# Side-chain swaps in a nanobody against a VRR-NUC domain-containing protein

The target was a VRR-NUC domain-containing protein from Eubacteriales.

Target sequence: MTAPATSHKESYYQAKILQWLKRTYPAAFIWKAAAGPYSQGGIPDICAIIDGHFYGFEVKRPEGGRLSKLQELTIQKINAAGGTAAVVSYPADCQRIIEGAIQ

Starting nanobody, numbered sequentially along the chain: DVQLVESGGGLVQAGGSLGLSCAASGTISSVNIMGWYRQAPGKQREMVATSTYGGVTNYADSAKGRFTISRDNAKNTVYLQMNSLKPEDTAVYYCNYLSLLAPRPKAEYWGQGTQVTVSS

A model of the two together, with the target as the first chain:
């Protein structure tokens, strides 16, 4: 058996996570942030309200996506405000975070 | 790396109370989820209670109304107050720490566990 190719563009991982969220939480309100590549607030790529709780998922490629300082500060602000924001690559990362924040 | 030090386990009679604590040290992220999980003999590990850094709590159905999670972010410490204990609460209780900023694979850490035994 040959190992599959493991590297994709960030947009591939975003699409997989978005698809999984919509399938797994059909009552959730889910959107992609319209942030620019710089200075537009560092808002996570995928935002969701699930059972009344805000989530922000900053999607990075598993093999070395870098978190900008603005993205890091925004994640910190969201978490301090009572939401849950985190760096993710796969749907399983999102699942683990959601389980930790709500049932 | 994060180290977790659990305390507060022991033997208690049914109907009694115990308080658990877990202090995190090392490379602590400013954003994390901490919580308590338990594993009884022959059973899978299950969530008991979690707390986000911002103080949002989550409880398993079996814990609601009897257990209270709290945290002190200044001490990087999470607590579990367990009241009205039942023999079915007997398990090893594990502290869990999930970093929301750490690079994978070092996002999640577990304590070594503390035994809680509830006698009838």
């Amino acid at each position: 058996m040959t190992a599959p190719a493991t590297s994709h563009k960030e947009s591939y991982y975003q699409a997989k996570i978005l698809q999984w969220l919509k399938r797994t939480y059909p009552a959730a309100f889910i959107w992609k942030a319209a942030a620019g590549p710089y200075s537009q607030g560092g808002i996570p790529d995928i935002c969701a309200i699930i059972d009344g709780h805000f989530y922000g998922f900053e999607v990075k490629r598993p093999e070395g996506g870098r978190l900008s300082k603005l993205q890091e500060l925004t994640i910190q602000k969201i978490n301090a405000a009572g939401g849950t924001a985190a760096v993710v690559s796969y749907p399983a990362d999102c699942q683990r975070i959601i389980e930790g924040a709500i049932q | 790396d994060v180290q977790l030090v659990e305390s507060g386990g022991g033997l208690v009679q049914a109907g009694g109370s115990l308080g658990l604590s877990c202090a995190a040290s090392g490379t602590i992220s400013s954003v994390n989820i901490m919580g308590w999980y338990r594993q009884a003999p022959g059973k899978q590990r299950e969530m008991v209670a979690t707390s986000t850094y911002g103080g949002v709590t989550n409880y398993a159905d079996s814990a609601k109304g009897r257990f209270t999670i709290s945290r002190d972010n200044a001490k990087n410490t999470v607590y579990l107050q367990m009241n009205s204990l039942k023999p079915e609460d007997t398990a090893v209780y594990y502290c869990n720490y999930l970093s929301l900023l750490a690079p994978r694979p070092k996002a999640e850490y577990w304590g070594q566990g503390t035994q809680v035994t509830v006698s009838s």

All structures and outcomes here were computed with a structural model and remain plausible but untested predictions.

1. The first candidate combined p.Leu100Tyr and p.Leu101Arg in CDR3. Leu100 had rested against the target's Ala86 and Ile97, with a backbone hydrogen bond to Val87, while Leu101 met the target's Glu72 and Ile75. The pair was predicted to diminish binding greatly. The model could not place this nanobody reliably, leaving no contacts to interpret, and the starting design remained the parent.

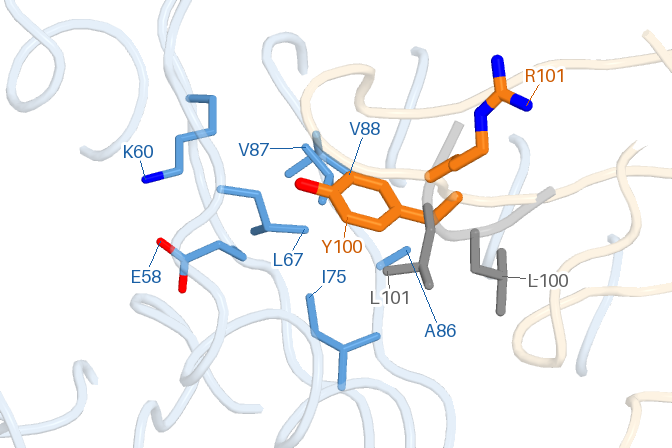
The swaps p.Leu100Tyr and p.Leu101Arg overlaid on the parent's pose near target Ile75, Ala86 and Val87, with old side chains gray, new ones orange and target residues blue. Each close-up shows one of several predicted models, with close polar atoms joined by dashes; the text follows the consensus of the predictions, so the two can differ.

2. In CDR3, p.Leu98Ile replaced a leucine lying against the target's helical Arg96 and Ile97. This candidate underperformed in silico. Isoleucine only grazed Arg96, and the nanobody's Tyr37 lost its hydrogen bond to that arginine. Branching closer to the backbone probably suited this spot less well.

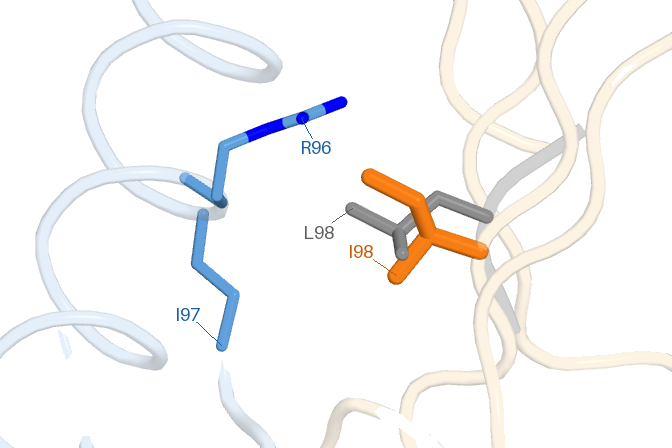
The p.Leu98Ile swap beside target Arg96 and Ile97.

3. Next came p.Val31Ser in CDR1 with p.Pro103Met in CDR3. Val31 had touched the target's Gln76 and Asn79, whereas Pro103 had no consistent partner. Together they were expected to enhance affinity, and the candidate became the parent. Ser31 hydrogen-bonded to target Asn79, and Met103 reached target Lys60, Pro62 and Val87. A hydroxyl beside an amide and a flexible hydrophobe covering fresh surface could each have helped.

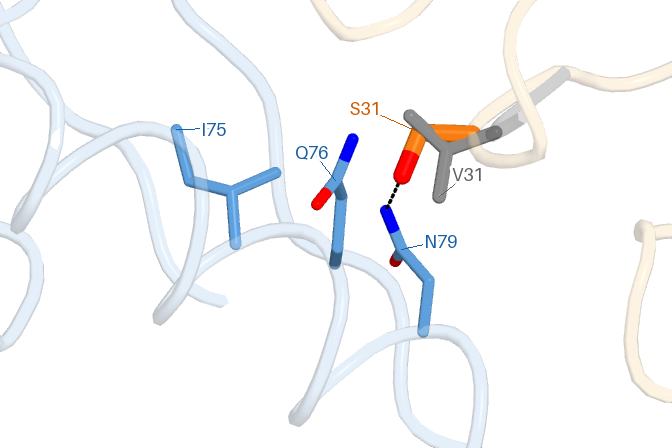
The p.Val31Ser swap near target Ile75, Gln76 and Asn79.

4. The swaps p.Ser31Trp and p.Leu101Tyr put aromatic rings in place of the serine bonded to target Asn79 and the leucine against target Glu72, Ile75 and Gln76. Predicted binding diminished sharply. Trp31 met the target's Leu67 and Ile75 and hydrogen-bonded to Gln76, while Tyr101 turned toward Leu67 and Val87. Elsewhere, polar links to target Arg96 and Asp93 disappeared, suggesting that accommodating the rings strained the rest of the interface.

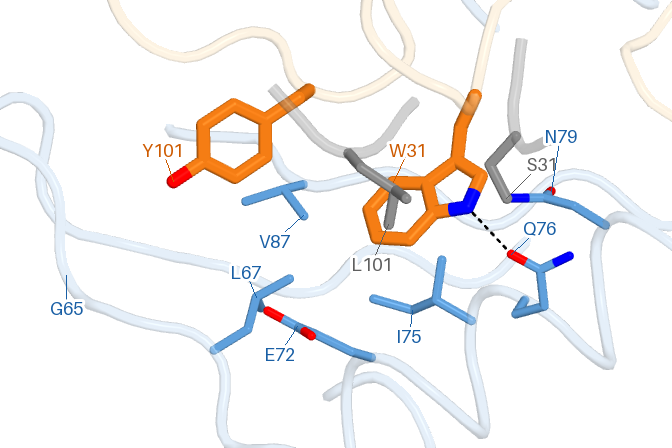
The swaps p.Ser31Trp and p.Leu101Tyr among target Leu67, Ile75, Gln76 and Val87.

5. This candidate carried p.Leu100Trp and p.Ala102Trp. Leu100 had bridged the target's Ala86 and Ile97, and the nanobody's Ala102 had just brushed target Val87. It underperformed badly in silico, and no dependable binding arrangement emerged. The bulky indoles may have crowded CDR3 against the target's strand, although no contacts were available to support that reading.

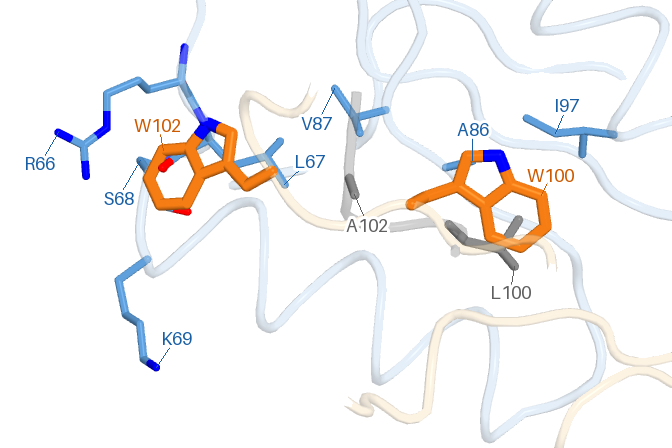
The swaps p.Leu100Trp and p.Ala102Trp overlaid on the parent's pose near target Leu67, Ala86, Val87 and Ile97.

6. With p.Ser31Glu and p.Leu98Pro, the changes fell on the serine bonded to target Asn79 and the leucine covering target Arg96 and Ile97. Affinity was expected to be much reduced. The nanobody shifted, with Glu31 bonding to target Gln76, Pro98 meeting target Ile102, and Tyr37 releasing target Arg96. Proline's short reach and constrained backbone were plausible causes, but the glutamate may have contributed.

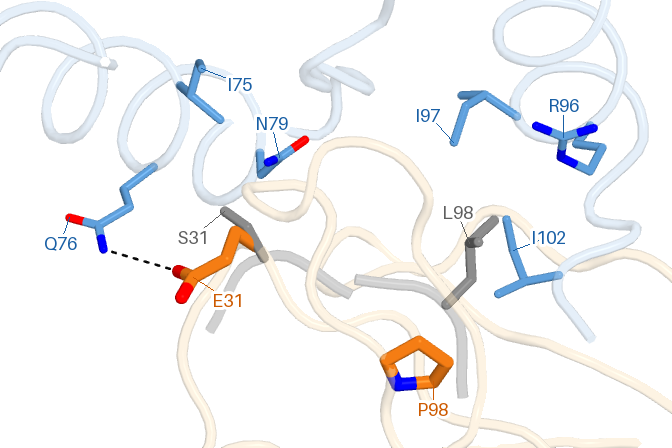
The swaps p.Ser31Glu and p.Leu98Pro with target Gln76, Asn79, Arg96 and Ile102.

7. In CDR2, p.Gly54Ile and p.Asn58Ser altered a glycine without a regular partner and an asparagine lying against the target's terminal Ile102 and Gln103. Predicted binding was essentially unchanged, and the parent was kept. Ile54 reached target Gly82, and Ser58 hydrogen-bonded to the backbone of target Ile102. These peripheral contacts may have mattered little, or their effects may have cancelled.

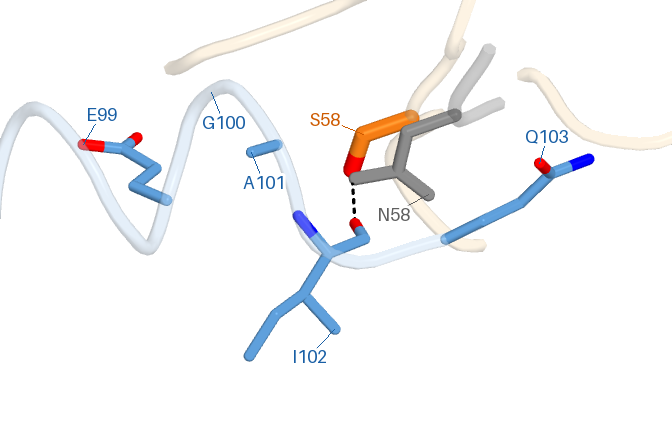
The p.Asn58Ser swap beside the target stretch from Glu99 to Gln103.

8. On its own, p.Leu98Arg introduced a charge where leucine had covered the target's Arg96 and Ile97. The swap was predicted to boost binding and was carried forward. Arg98 formed a salt bridge with target Asp93, while the nanobody's Tyr37 gained contacts with target Gly100 and Ile102 and its Thr50 let go of that glycine. In this setting, the gains apparently outweighed the like charge of nearby target Arg96.

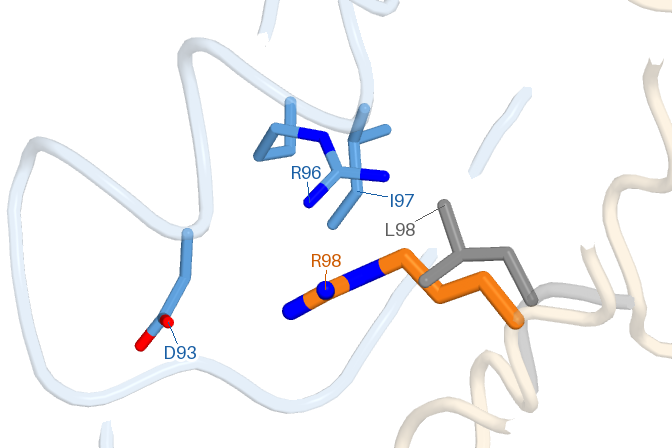
The p.Leu98Arg swap with target Asp93, Arg96 and Ile97.

9. The next candidate paired p.Val56Arg with p.Arg98Tyr. Val56 in CDR2 had leaned on the target's His53, and Arg98 had held the salt bridge to target Asp93. It outperformed the parent in silico and replaced it. Arg56 hydrogen-bonded to target His53 and Tyr55, Tyr98 lay across target Arg96 and Ile97, and the nanobody's Asn96 bonded to target Arg96. Longer polar reach at 56 and an uncharged ring at 98 both made chemical sense, but their contributions could not be separated.

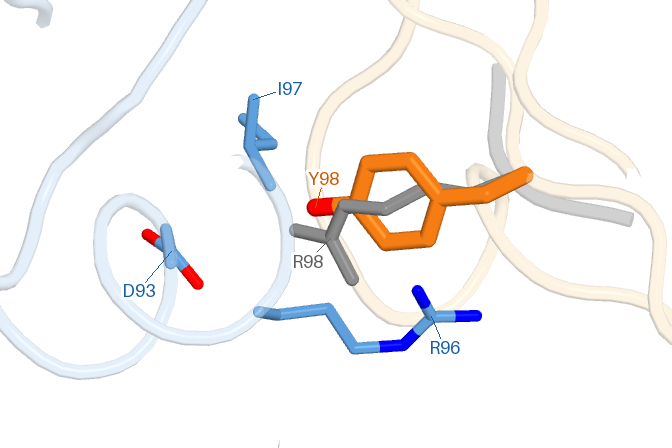
The p.Arg98Tyr swap with target Asp93, Arg96 and Ile97.

10. The single swap p.Leu101Arg removed the leucine nestled against the target's helical Glu72, Ile75 and Gln76. It was expected to reduce affinity. Arginine made only glancing contact with those residues and with target Leu67 and Val87, forming no salt bridge to Glu72. Despite that acid, the site seemed to prefer compact hydrophobic packing.

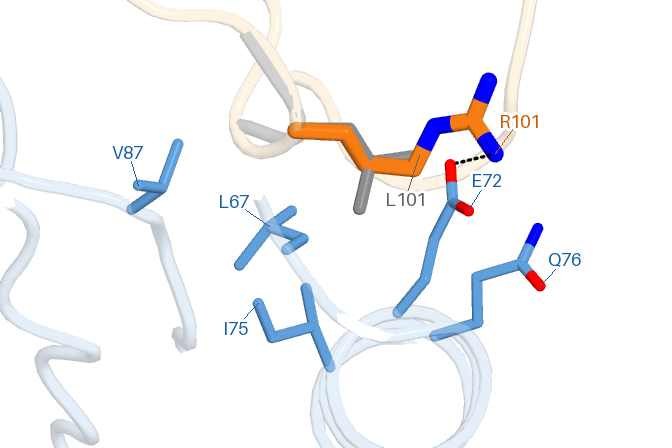
The p.Leu101Arg swap among target Leu67, Glu72, Ile75, Gln76 and Val87.

11. Both p.Tyr98Gly and p.Arg104Ser shortened CDR3 side chains. Tyr98 had covered the target's Arg96 and Ile97, while Arg104 had lain along Arg96 and paired with target Asp93. The candidate underperformed in silico. The nanobody moved, leaving Gly98 in faint contact with target Ile102 and Ser104 without a lasting partner. Losing both the ring and the salt bridge probably loosened its hold on this helix.

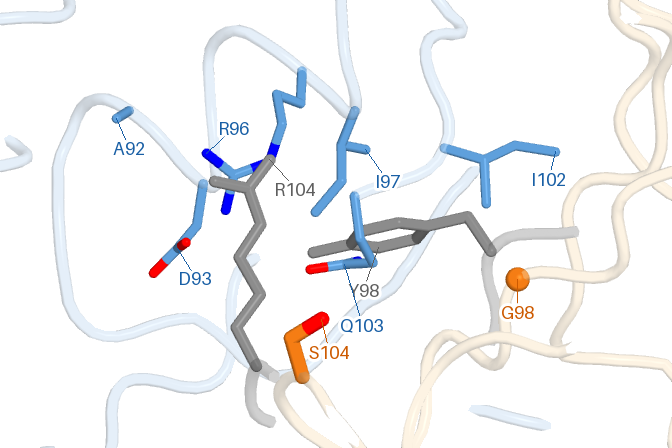
The swaps p.Tyr98Gly and p.Arg104Ser near target Asp93, Arg96, Ile97 and Ile102.

12. Here p.Leu100Ser accompanied p.Glu108Pro. Leu100 had spanned the target's Ala86 and Ile97, and Glu108 had formed a salt bridge with target Arg96. A steep fall in binding was predicted. In a displaced pose, Ser100 retained target Ala86 and the backbone bond to Val87 but lost Ile97, while Pro108 met target Ile102. The missing hydrophobic contact, the missing charge pair or both could have been responsible.

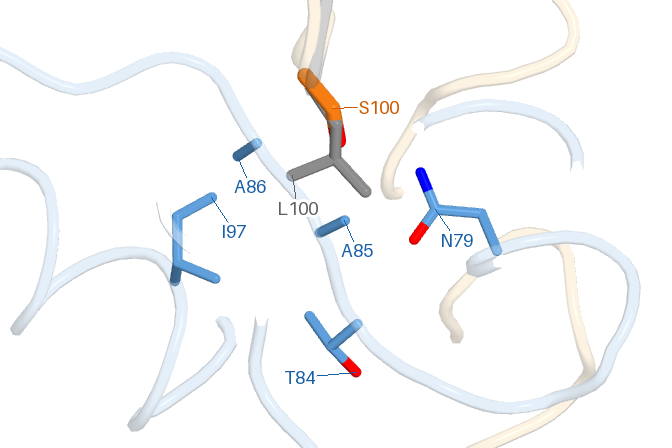
The p.Leu100Ser swap near target Thr84, Ala85, Ala86 and Ile97.

13. The swaps p.Ser31Thr and p.Tyr98Glu changed the serine bonded to target Asn79 and the ring over target Arg96 and Ile97. This candidate underperformed the parent by a wide margin in silico. Glu98 did form a salt bridge with target Arg96, but the pose moved, Tyr37 lost its bond to that arginine, and Thr31 traded target Asn79 for Ile75 and Gln76. The new charge pair apparently could not repay these losses.

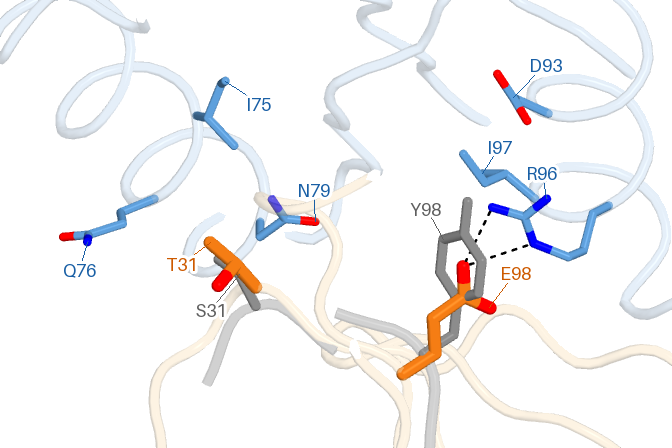
The swaps p.Ser31Thr and p.Tyr98Glu with target Ile75, Gln76, Asn79, Arg96 and Ile97.

14. Those positions changed again in p.Ser31Asn and p.Tyr98Arg, replacing the hydroxyl at target Asn79 and the ring at target Arg96 and Ile97. Expected affinity dropped substantially. Asn31 kept a bond to Asn79 and touched target Gln76, while Arg98 lay against Arg96 without its earlier salt bridge to target Asp93. The nanobody's Tyr37 and Arg45 lost target Ile102. Since arginine at 98 had helped before, these contacts did not fully explain the size of the drop.

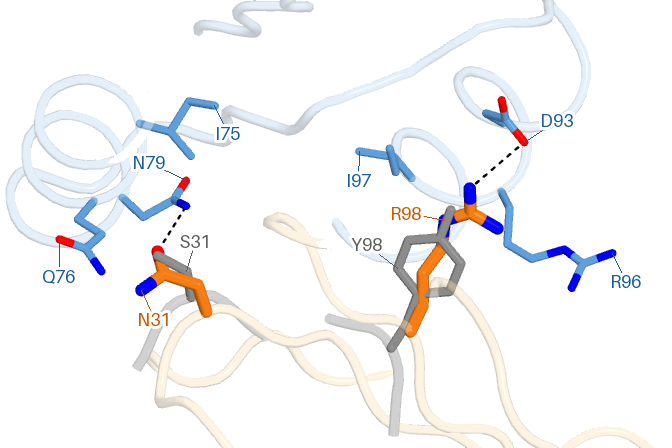
The swaps p.Ser31Asn and p.Tyr98Arg with target Gln76, Asn79, Asp93 and Arg96.

15. This candidate joined p.Arg56Lys to p.Leu101Asn. Arg56 had hydrogen-bonded to the target's His53 and Tyr55, and Leu101 had sat against target Glu72, Ile75 and Gln76. The combination was predicted to diminish binding severely. The nanobody repositioned, with Lys56 scarcely reaching His53 and Asn101 leaving the helix to bond with the backbone of target Val87. Lysine likely could not reproduce the guanidinium's bonding, nor asparagine the leucine's packing.

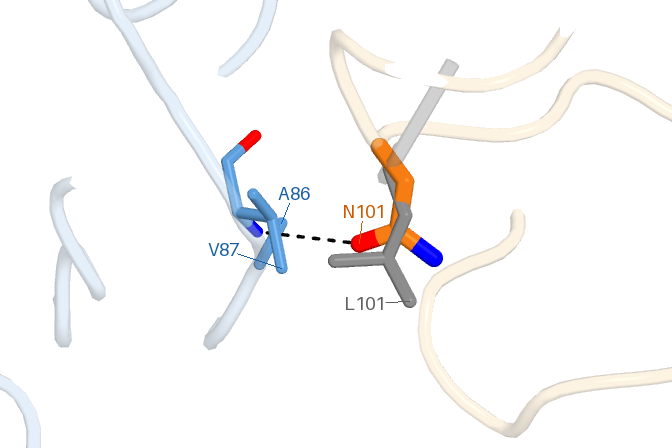
The p.Leu101Asn swap near target Ala86 and Val87, with the parent overlaid on the new pose.

16. In CDR3, p.Asn96Met and p.Tyr98Arg replaced an asparagine bonded to the target's Arg96 and the tyrosine covering that arginine and Ile97. The candidate performed about as well as the parent in silico and was not adopted. Met96 found no stable partner, while Arg98 lay against target Arg96 and hydrogen-bonded to its backbone. That bond may have offset the losses, which included the salt bridge from Arg104 to target Asp93. Arginine at 98 thus seemed workable in some surroundings.

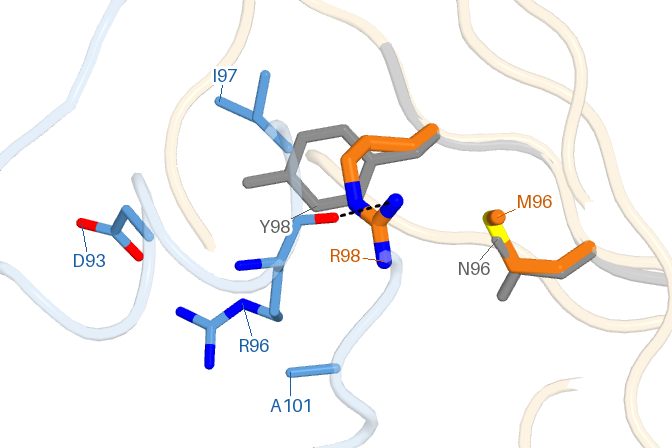
The swaps p.Asn96Met and p.Tyr98Arg near target Asp93, Arg96 and Ile97.

17. Taken alone, p.Glu108Arg reversed the charge of the CDR3 residue paired with target Arg96. It was expected to reduce affinity markedly. Arg108 made no sustained target contact, and the nanobody's Tyr37 lost its bonds to target Arg96 and Gly100. Exchanging attraction for repulsion probably unsettled the whole network around the target's arginine.

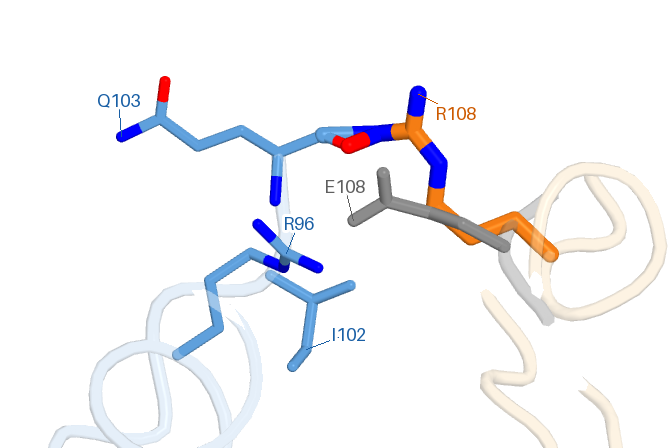
The p.Glu108Arg swap near target Arg96, Ile102 and Gln103.

18. The lone swap p.Leu100Asn put a similarly sized polar group where leucine had touched the target's Ala86 and Ile97. In silico, it underperformed heavily. Asn100 kept target Ala86 and the backbone bond to Val87, and even added a hydrogen bond to the backbone of target Ala85, but it lost Ile97. Hydrophobic contact between strand and helix appeared to be worth far more than the added bond.

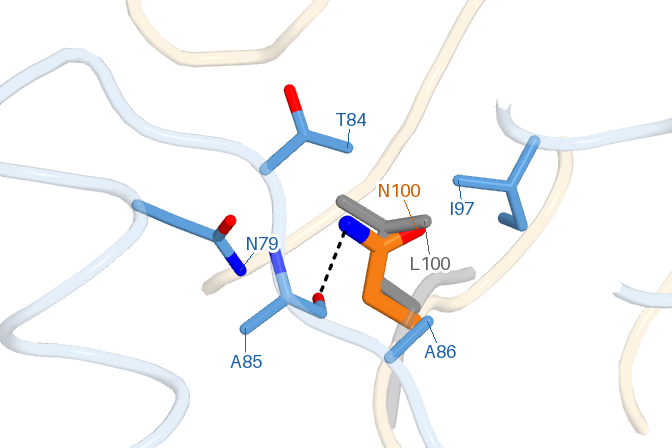
The p.Leu100Asn swap near target Ala85, Ala86 and Ile97.

19. With p.Leu100Trp and p.Leu101Arg, the leucines facing target Ala86 and Ile97 and target Glu72, Ile75 and Gln76 both changed. Predicted binding was greatly diminished. In an altered pose, Trp100 touched target Thr84, Ile97 and Ala101 but lost the backbone bond to Val87. Arg101 gained a salt bridge with target Glu72, while Ser31 and Tyr37 lost their bonds to target Asn79 and Arg96. The indole may have been too large to let CDR3 sit against the strand, and the arginine had already been unfavorable alone.

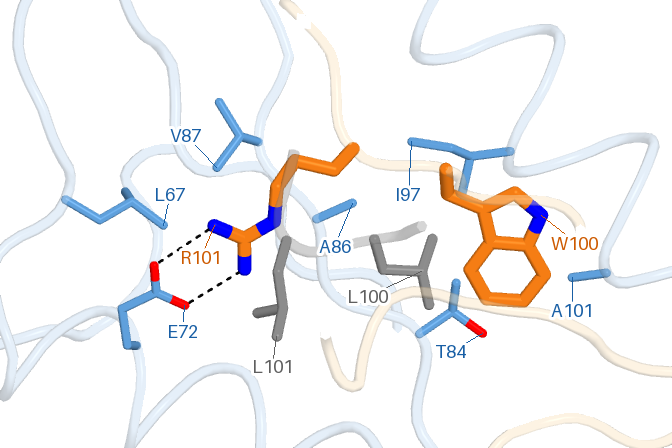
The swaps p.Leu100Trp and p.Leu101Arg among target Glu72, Thr84, Val87, Ile97 and Ala101.

The best design overall was candidate 9, which differed from the start by p.Val31Ser, p.Val56Arg, p.Leu98Tyr and p.Pro103Met. It far outperformed the starting nanobody in silico, and its interface was modelled with confidence.

Final sequence: DVQLVESGGGLVQAGGSLGLSCAASGTISSSNIMGWYRQAPGKQREMVATSTYGGRTNYADSAKGRFTISRDNAKNTVYLQMNSLKPEDTAVYYCNYYSLLAMRPKAEYWGQGTQVTVSS

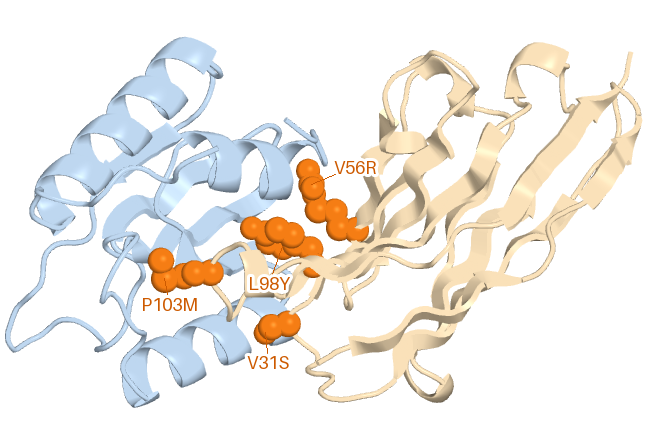
The final complex, with the target pale blue, the nanobody pale orange and the side chains that differ from the start as orange spheres.

For this target, the predictions favored an interface centered on CDR3. The clearest preferences were for leucine at 100, spanning target Ala86 and Ile97 while its backbone bonded to Val87, and for glutamate at 108, paired with target Arg96. Leucine was also preferred at 101, against target Glu72, Ile75 and Gln76. Position 98 favored a side chain long enough to engage the helix carrying target Asp93 and Arg96, with tyrosine in the best design and arginine a context-dependent alternative. The nanobody's Tyr37, Asn96 and Arg104 completed that network, although none was tested alone.

Around this core, the predictions favored a small hydroxyl at 31 for target Asn79, arginine at 56 for target His53 and Tyr55, and methionine at 103 for target Lys60, Pro62 and Val87, each supported only by paired swaps. They argued against polar or bulky replacements for the leucines at 100 and 101, positive charge at 108 and isoleucine at 98. Glycine, proline and glutamate at 98, and larger residues at 31, appeared only in unfavorable pairs. A new hydrogen bond or salt bridge seldom compensated for lost hydrophobic packing or a displaced pose.